The target is a 1,4-alpha-glucan branching enzyme from an unclassified Mesorhizobium, possibly just one domain of it: MSEAMTTSNHEVIRAWIEAREGRPAVVAAQGKAATLRVDFGEGDEDLRPIEWEDFFKFLDDNNLAFVHQDMTAEGITSRFNKFVPRE

The starting design is a 68-residue minibinder: GVTVKIKKRKTKKGKTRVTVFVRDKNGPEPLSMPKEDAINFIRVSLALYLPEEEAKERYLKLKREVLA

Backbone model:
Amino acid sequence: MSEAMTTSNHEVIRAWIEAREGRPAVVAAQGKAATLRVDFGEGDEDLRPIEWEDFFKFLDDNNLAFVHQDMTAEGITSRFNKFVPRE
Amino acid sequence: GVTVKIKKRKTKKGKTRVTVFVRDKNGPEPLSMPKEDAINFIRVSLALYLPEEEAKERYLKLKREVLA
């Protein structure tokens, strides 16, 4: 429950993100390739929204998996997420 | 090999945000988040990469830094 889980299933990823009012995004550093982010609307980074189709294409093309926690140990909805290479 | 470092700052609206730097053999990956999310993010990140005893020790140190 409080442990993180890993998936590359598009429907699971989308449902997890949308349930937390997140949106698919990318961030691009100067001189570096874009990377995936989940945008929760805090406005702290220069996140660029993208369509779900592009988000999942990037995920698949770059052989990425989504690590996510559903609930914290305190029983609160978690926003922990991380993109890692697939095994 | 994993290190976790943090930096705190305040937004224009006065909210505290935390940038968490998680470094493994592929380099650091800074992520900015609200203070409340950072404590959990640190705990989970350390648990992914370290044995339980070491992860707990590092987590408690970093939690104090966030809350300071």
């Amino acid at each position: 429950m409080s442990e993180a889980m890993t998936t590359s299933n598009h429907e699971v990823i989308r449902a997890w993100i949308e349930a937390r009012e997140g949106r698919p995004a990318v961030v691009a550093a100067q001189g570096k390739a874009a990377t995936l982010r989940v945008d929760f609307g805090e406005g702290d980074e220069d996140l660029r929204p993208i369509e779900w189709e592009d988000f999942f294409k990037f995920l698949d093309d770059n052989n990425l998996a989504f690590v996510h926690q559903d609930m914290t140990a305190e029983g609160i909805t978690s926003r922990f997420n991380k993109f890692v290479p697939r095994e | 090999g994993v290190t976790v470092k943090i930096k705190k700052r305040k937004t224009k609206k006065g909210k505290t945000r935390v940038t968490v730097f998680v470094r493994d053999k592929n380099g650091p990956e800074p992520l900015s988040m609200p203070k409340e999310d950072a404590i959990n993010f640190i705990r989970v990140s350390l648990a992914l990469y370290l044995p339980e005893e070491e992860a707990k020790e590092r987590y408690l140190k970093l939690k104090r830094e966030v809350l300071a």

The binder's third strand lies along target Arg37, Asp44 and Glu45, while its first helix meets target Gln69, Ser78, Phe80 and Lys82. All structures and binding effects here are computed predictions, not experimental findings.

## Trial 1

Q: Binder Asn40 hydrogen-bonds to target Gln69 and Ser78 and touches Thr72. What does N40Q do?

A: Predicted affinity falls sharply, and no reliable binding pose emerges. The extra methylene probably pushes the amide past its partners.

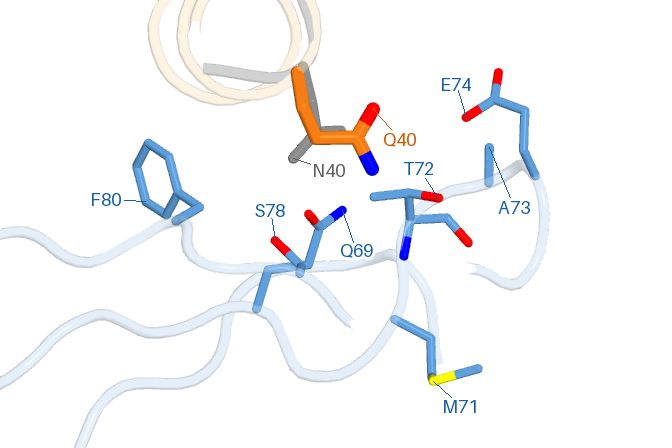
N40Q overlaid on the earlier pose, with the old side chain gray, the new one orange, and target residues including Gln69, Thr72 and Ser78 blue. Here and below, any dashes link polar atoms that lie close in one sampled model; the text follows the consensus of the predictions, so the two can differ.

## Trial 2

Q: Binder Arg17, on the second strand, rests against target Glu42. How does R17H fare?

A: Predicted affinity barely moves, so arginine stays. Histidine only grazes Glu42, suggesting that this packing contributes little.

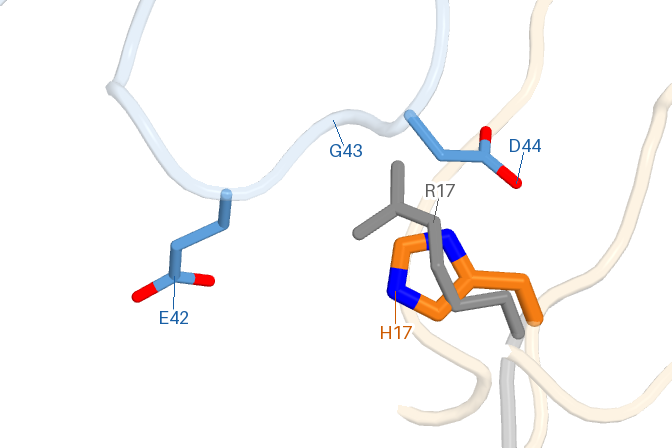
R17H beside target Glu42, Gly43 and Asp44.

## Trial 3

Q: Valine at binder position 44 packs against target Phe80. What follows from V44I?

A: A large fall in predicted affinity follows. The binder cannot be placed with confidence, perhaps because the added methyl group lacks room.

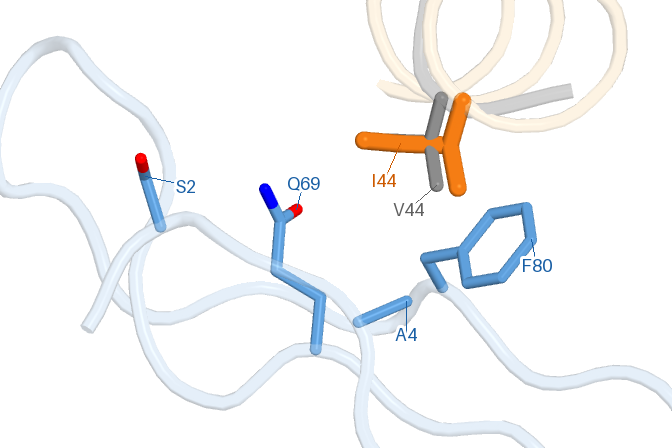
V44I with target Ala4, Gln69 and Phe80.

## Trial 4

Q: Binder Leu31, on the third strand, lies against target Arg37. What about L31Q?

A: Predicted affinity rises, making this the current lead. Glutamine keeps the contact, although binder Glu29 loses its salt bridge to target Lys82. A side chain with a polar end may suit the charged arginine better.

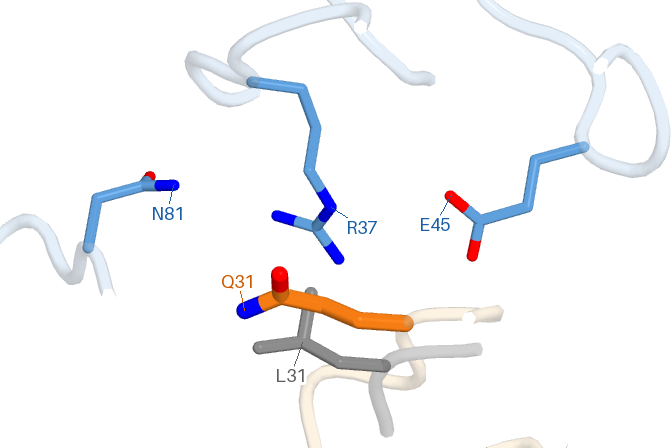
L31Q with target Arg37, Glu45 and Asn81.

## Trial 5

Q: Binder Val44 still touches target Phe80. What does V44I do with L31Q in place?

A: Predicted affinity falls steeply. Isoleucine contacts target Gln69 and Phe80, but binder Arg43 loses its salt bridge to target Glu74. The extra bulk may displace the helix.

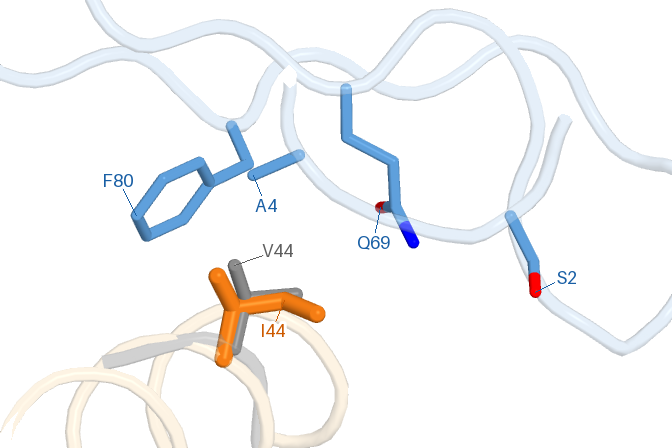
V44I near target Gln69 and Phe80.

## Trial 6

Q: Binder Pro34, on the third strand, touches target Glu42. How does P34H compare?

A: Predicted affinity falls. Histidine retains the packing and adds a hydrogen bond to Glu42, so the contacts do not explain the loss.

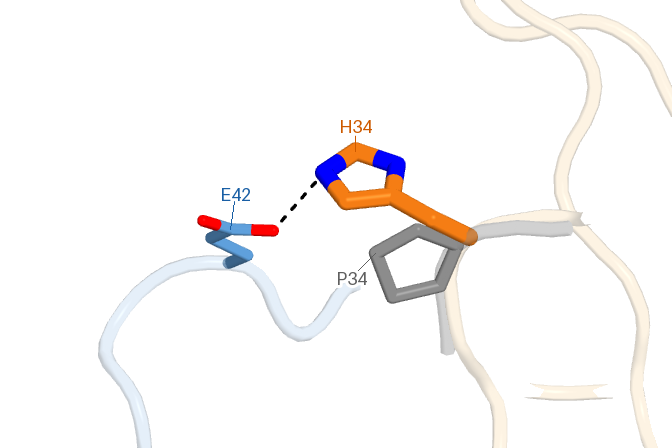
P34H beside target Glu42.

## Trial 7

Q: Binder Leu48, on the first helix, sits against target Val67 and Phe80. What happens with L48K?

A: Predicted affinity falls a long way, leaving no dependable pose. Placing a charge against these nonpolar side chains is probably costly.

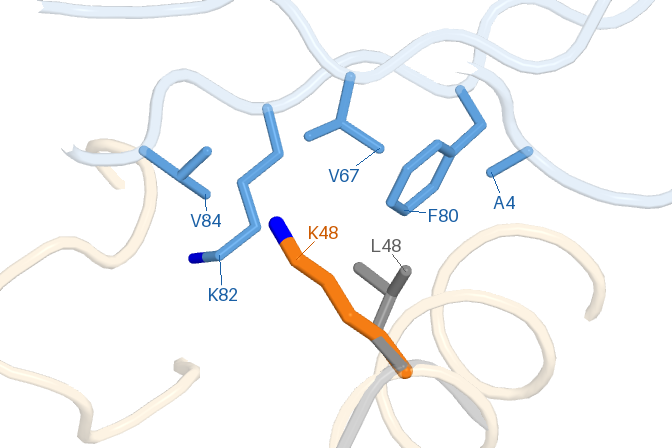
L48K overlaid on the earlier pose, with target Val67, Phe80 and Lys82.

## Trial 8

Q: Binder Phe41, on the same helix, meets the ring of target Phe80. What does F41K bring?

A: It brings a steep fall in predicted affinity and no convincing complex. Flexible, charged lysine is likely a poor replacement in a contact between aromatic rings.

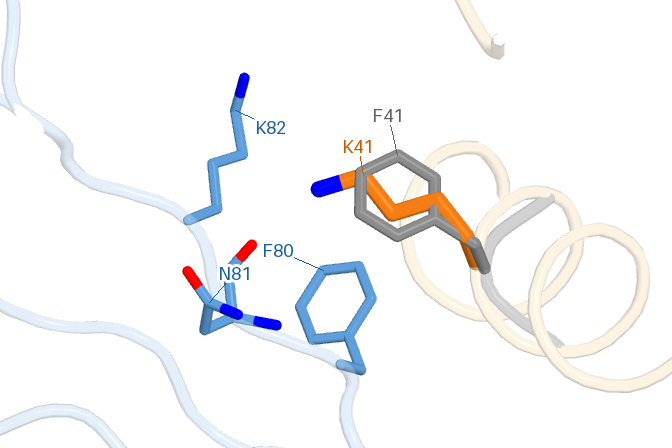
F41K overlaid on the earlier pose, with target Phe80, Asn81 and Lys82.

## Trial 9

Q: Binder Ser32 hydrogen-bonds to target Asp44 and meets Glu45 through packing and a backbone hydrogen bond. How does S32T fare?

A: Predicted affinity rises, and the substitution joins the current lead. Threonine keeps the backbone bond and packs against both acidic residues, without the hydrogen bond to Asp44. Its branched beta carbon, a feature that favors strands, may steady this segment.

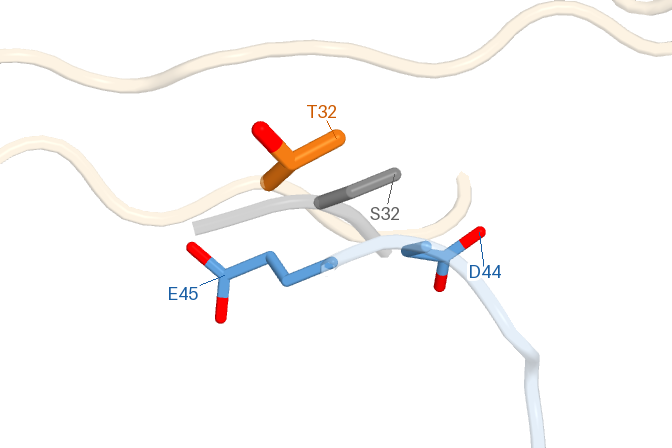
S32T with target Asp44 and Glu45.

## Trial 10

Q: Binder Lys56, on the second helix, has no lasting contact with the target. What does K56N do?

A: Predicted affinity is essentially unchanged, and lysine stays. Asparagine makes no steady contact either, as expected away from the interface.

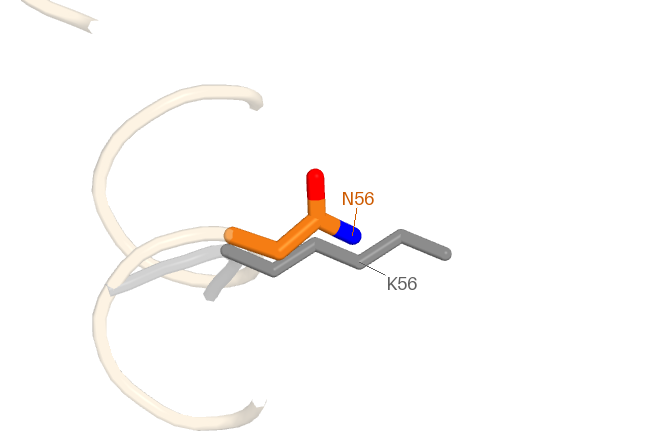
K56N, with no target residue close enough to draw.

## Trial 11

Q: Binder Arg17 now packs against target Asp44 and forms a salt bridge with it. What about R17N?

A: This substitution makes predicted affinity fall. Asparagine hydrogen-bonds to target Asp44 and the Glu42 backbone, while binder Asp37 ends up near the similarly charged Glu42. Losing a positive charge beside this acidic loop may hurt, though histidine's tolerance in the starting design suggests that size or context also matters.

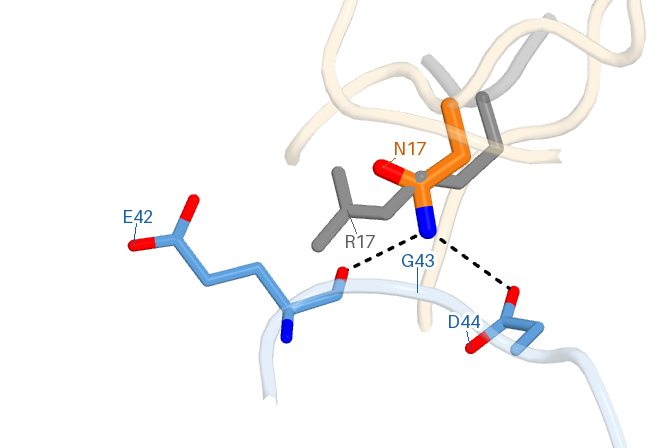
R17N beside target Glu42, Gly43 and Asp44.

## Trial 12

Q: Binder Pro34 still rests on target Glu42. What follows from P34R?

A: Predicted affinity holds about level, so proline remains. Arginine touches Glu42 but also approaches target Arg79, and attraction and repulsion may cancel.

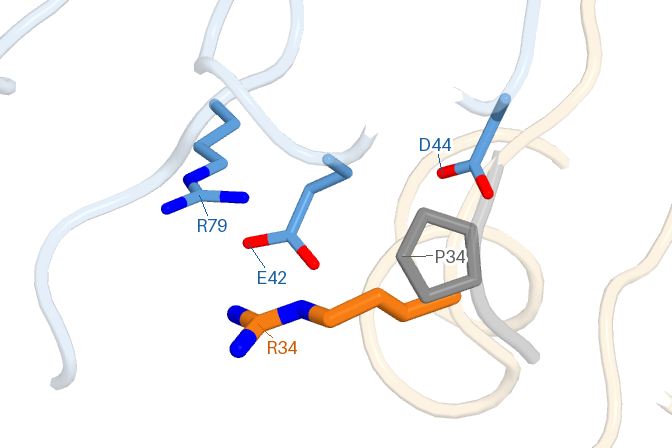
P34R with target Glu42, Asp44 and Arg79.

## Trial 13

Q: Binder Pro30 makes a backbone hydrogen bond to target Arg37. How does P30S compare?

A: A rise in predicted affinity makes this the current lead. Serine keeps that bond, binder Arg9 gains a hydrogen bond to the backbone of target Asp44, and binder Glu29 switches its salt bridge from target Arg37 to Lys82. Binder Leu48 loses contact with target Val67 and Phe80. Removing proline's ring may let the strand settle more favorably.

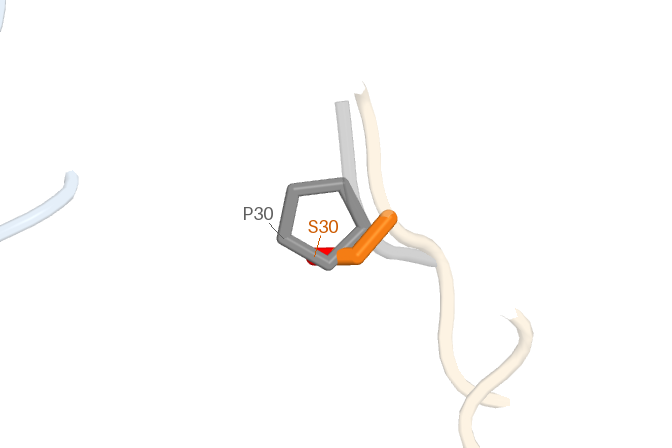
P30S, with no target residue near enough to be shown.

## Trial 14

Q: Binder Gln31 lies against target Arg37. What happens with Q31Y?

A: Little changes in predicted affinity, and glutamine is kept. Tyrosine also packs against Arg37, while binder Glu29 swaps target Lys82 for Arg37 and binder Arg9 loses its bond to target Asp44. Tyrosine and glutamine both have polar tips, which may be what this position prefers.

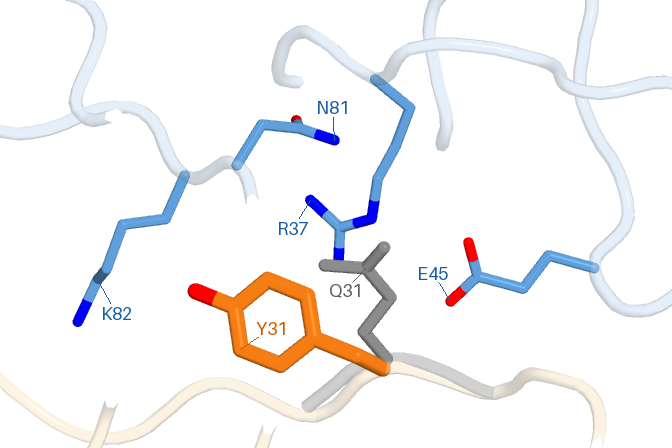
Q31Y with target Arg37, Glu45, Asn81 and Lys82.

## Trial 15

Q: Binder Phe41 contacts target Phe80. What does F41L do?

A: Predicted affinity falls heavily. Leucine still reaches Phe80, but binder Asp37 stops packing against target Arg79, and binder Glu29 gains a salt bridge to target Arg37. Together with F41K, this suggests a need for the broad aromatic ring itself.

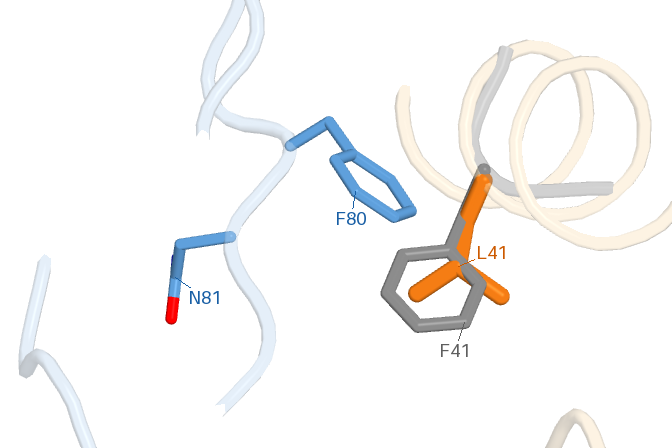
F41L beside target Phe80 and Asn81.

## Trial 16

Q: Binder Thr32 touches target Asp44 and Glu45, with a backbone hydrogen bond to the latter. What about T32I?

A: Predicted affinity stays about the same, so threonine remains. Isoleucine preserves these contacts, though binder Arg9 loses its bond to the Asp44 backbone. Branched shape seems to matter more here than a hydroxyl group.

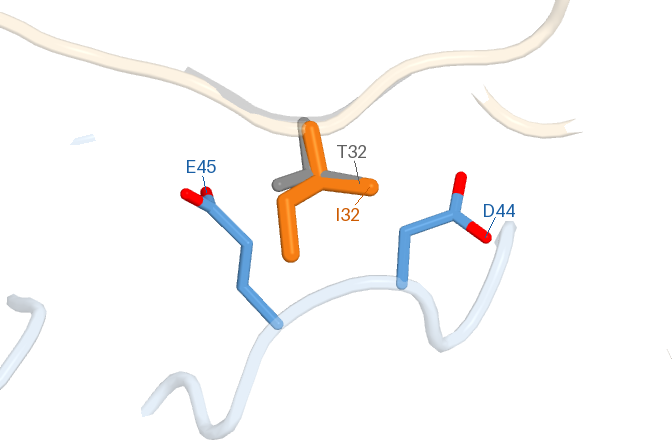
T32I with target Asp44 and Glu45.

## Trial 17

Q: Binder Val44 sits against target Phe80. How does V44H fare?

A: The fall in predicted affinity is large. Histidine touches target Phe80 and Gln69 and hydrogen-bonds to the latter. Binder Leu48 gains contact with target Lys82, while binder Asn40 loses contact with target Thr72. As with isoleucine, a larger side chain probably disturbs the seating of the helix.

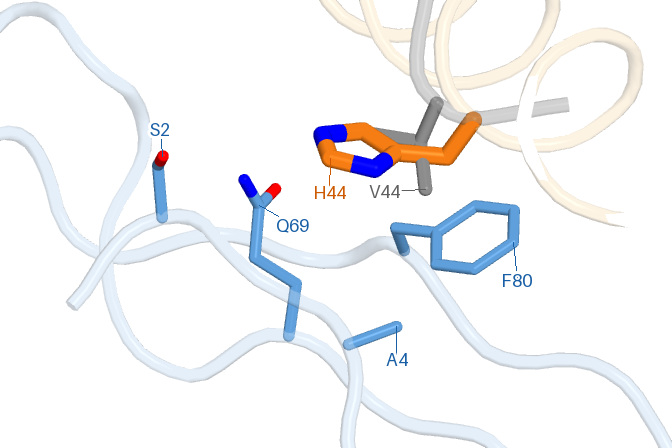
V44H with target Ala4, Gln69 and Phe80.

## Trial 18

Q: Binder Glu29, on the third strand, forms a salt bridge with target Lys82. What does E29R bring?

A: Predicted affinity falls sharply, and the binding pose becomes uncertain. Reversing the charge likely turns attraction into repulsion near target Lys82 and Arg37.

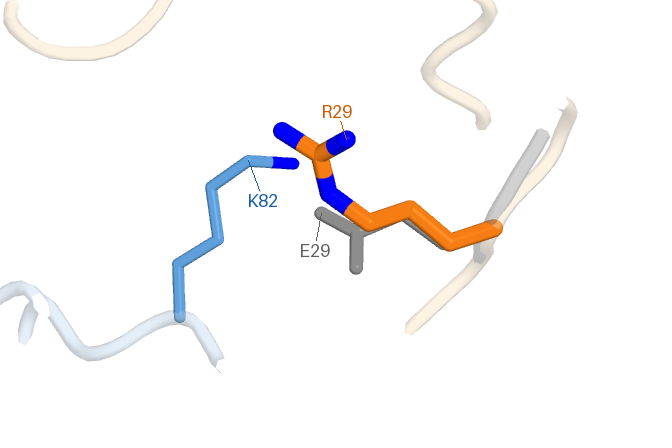
E29R overlaid on the earlier pose, beside target Lys82.

## What the target wants

The best design overall carries L31Q, S32T and P30S, and its predicted affinity is far above that of the start: GVTVKIKKRKTKKGKTRVTVFVRDKNGPESQTMPKEDAINFIRVSLALYLPEEEAKERYLKLKREVLA

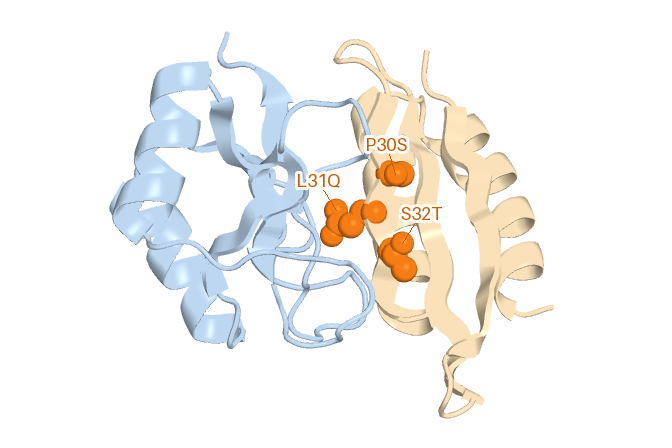
The whole final complex, with the target pale blue, the binder pale orange and the side chains changed by P30S, L31Q and S32T as orange spheres.

The final interface is modelled with confidence, and its helical half appears the less forgiving. There the predictions favor an aromatic Phe41 and a compact Val44 on the binder, both against target Phe80, with the short amide of binder Asn40 bonding to target Gln69 and Ser78. Leucine is favored over lysine at binder position 48, although its packing is absent from the final design.

The predicted gains all lie on the binder's third strand, facing target Arg37, Asp44 and Glu45. They favor serine over proline at 30, a polar-tipped side chain at 31 and a beta-branched one at 32, with the backbone hydrogen bonds intact.

Around these contacts, the modelled charges are complementary. Binder Asp24 and Glu29 pair with target Lys82, binder Arg17 with target Glu42 and Asp44, binder Asp37 with target Arg79, and binder Arg43 with target Glu74.

On the binder, the predictions favor avoiding extra bulk at 40 and 44, loss of the ring at 41, and positive charge at 29 or 48. They also disfavor asparagine at 17 and histidine at 34, even though each makes new hydrogen bonding possible.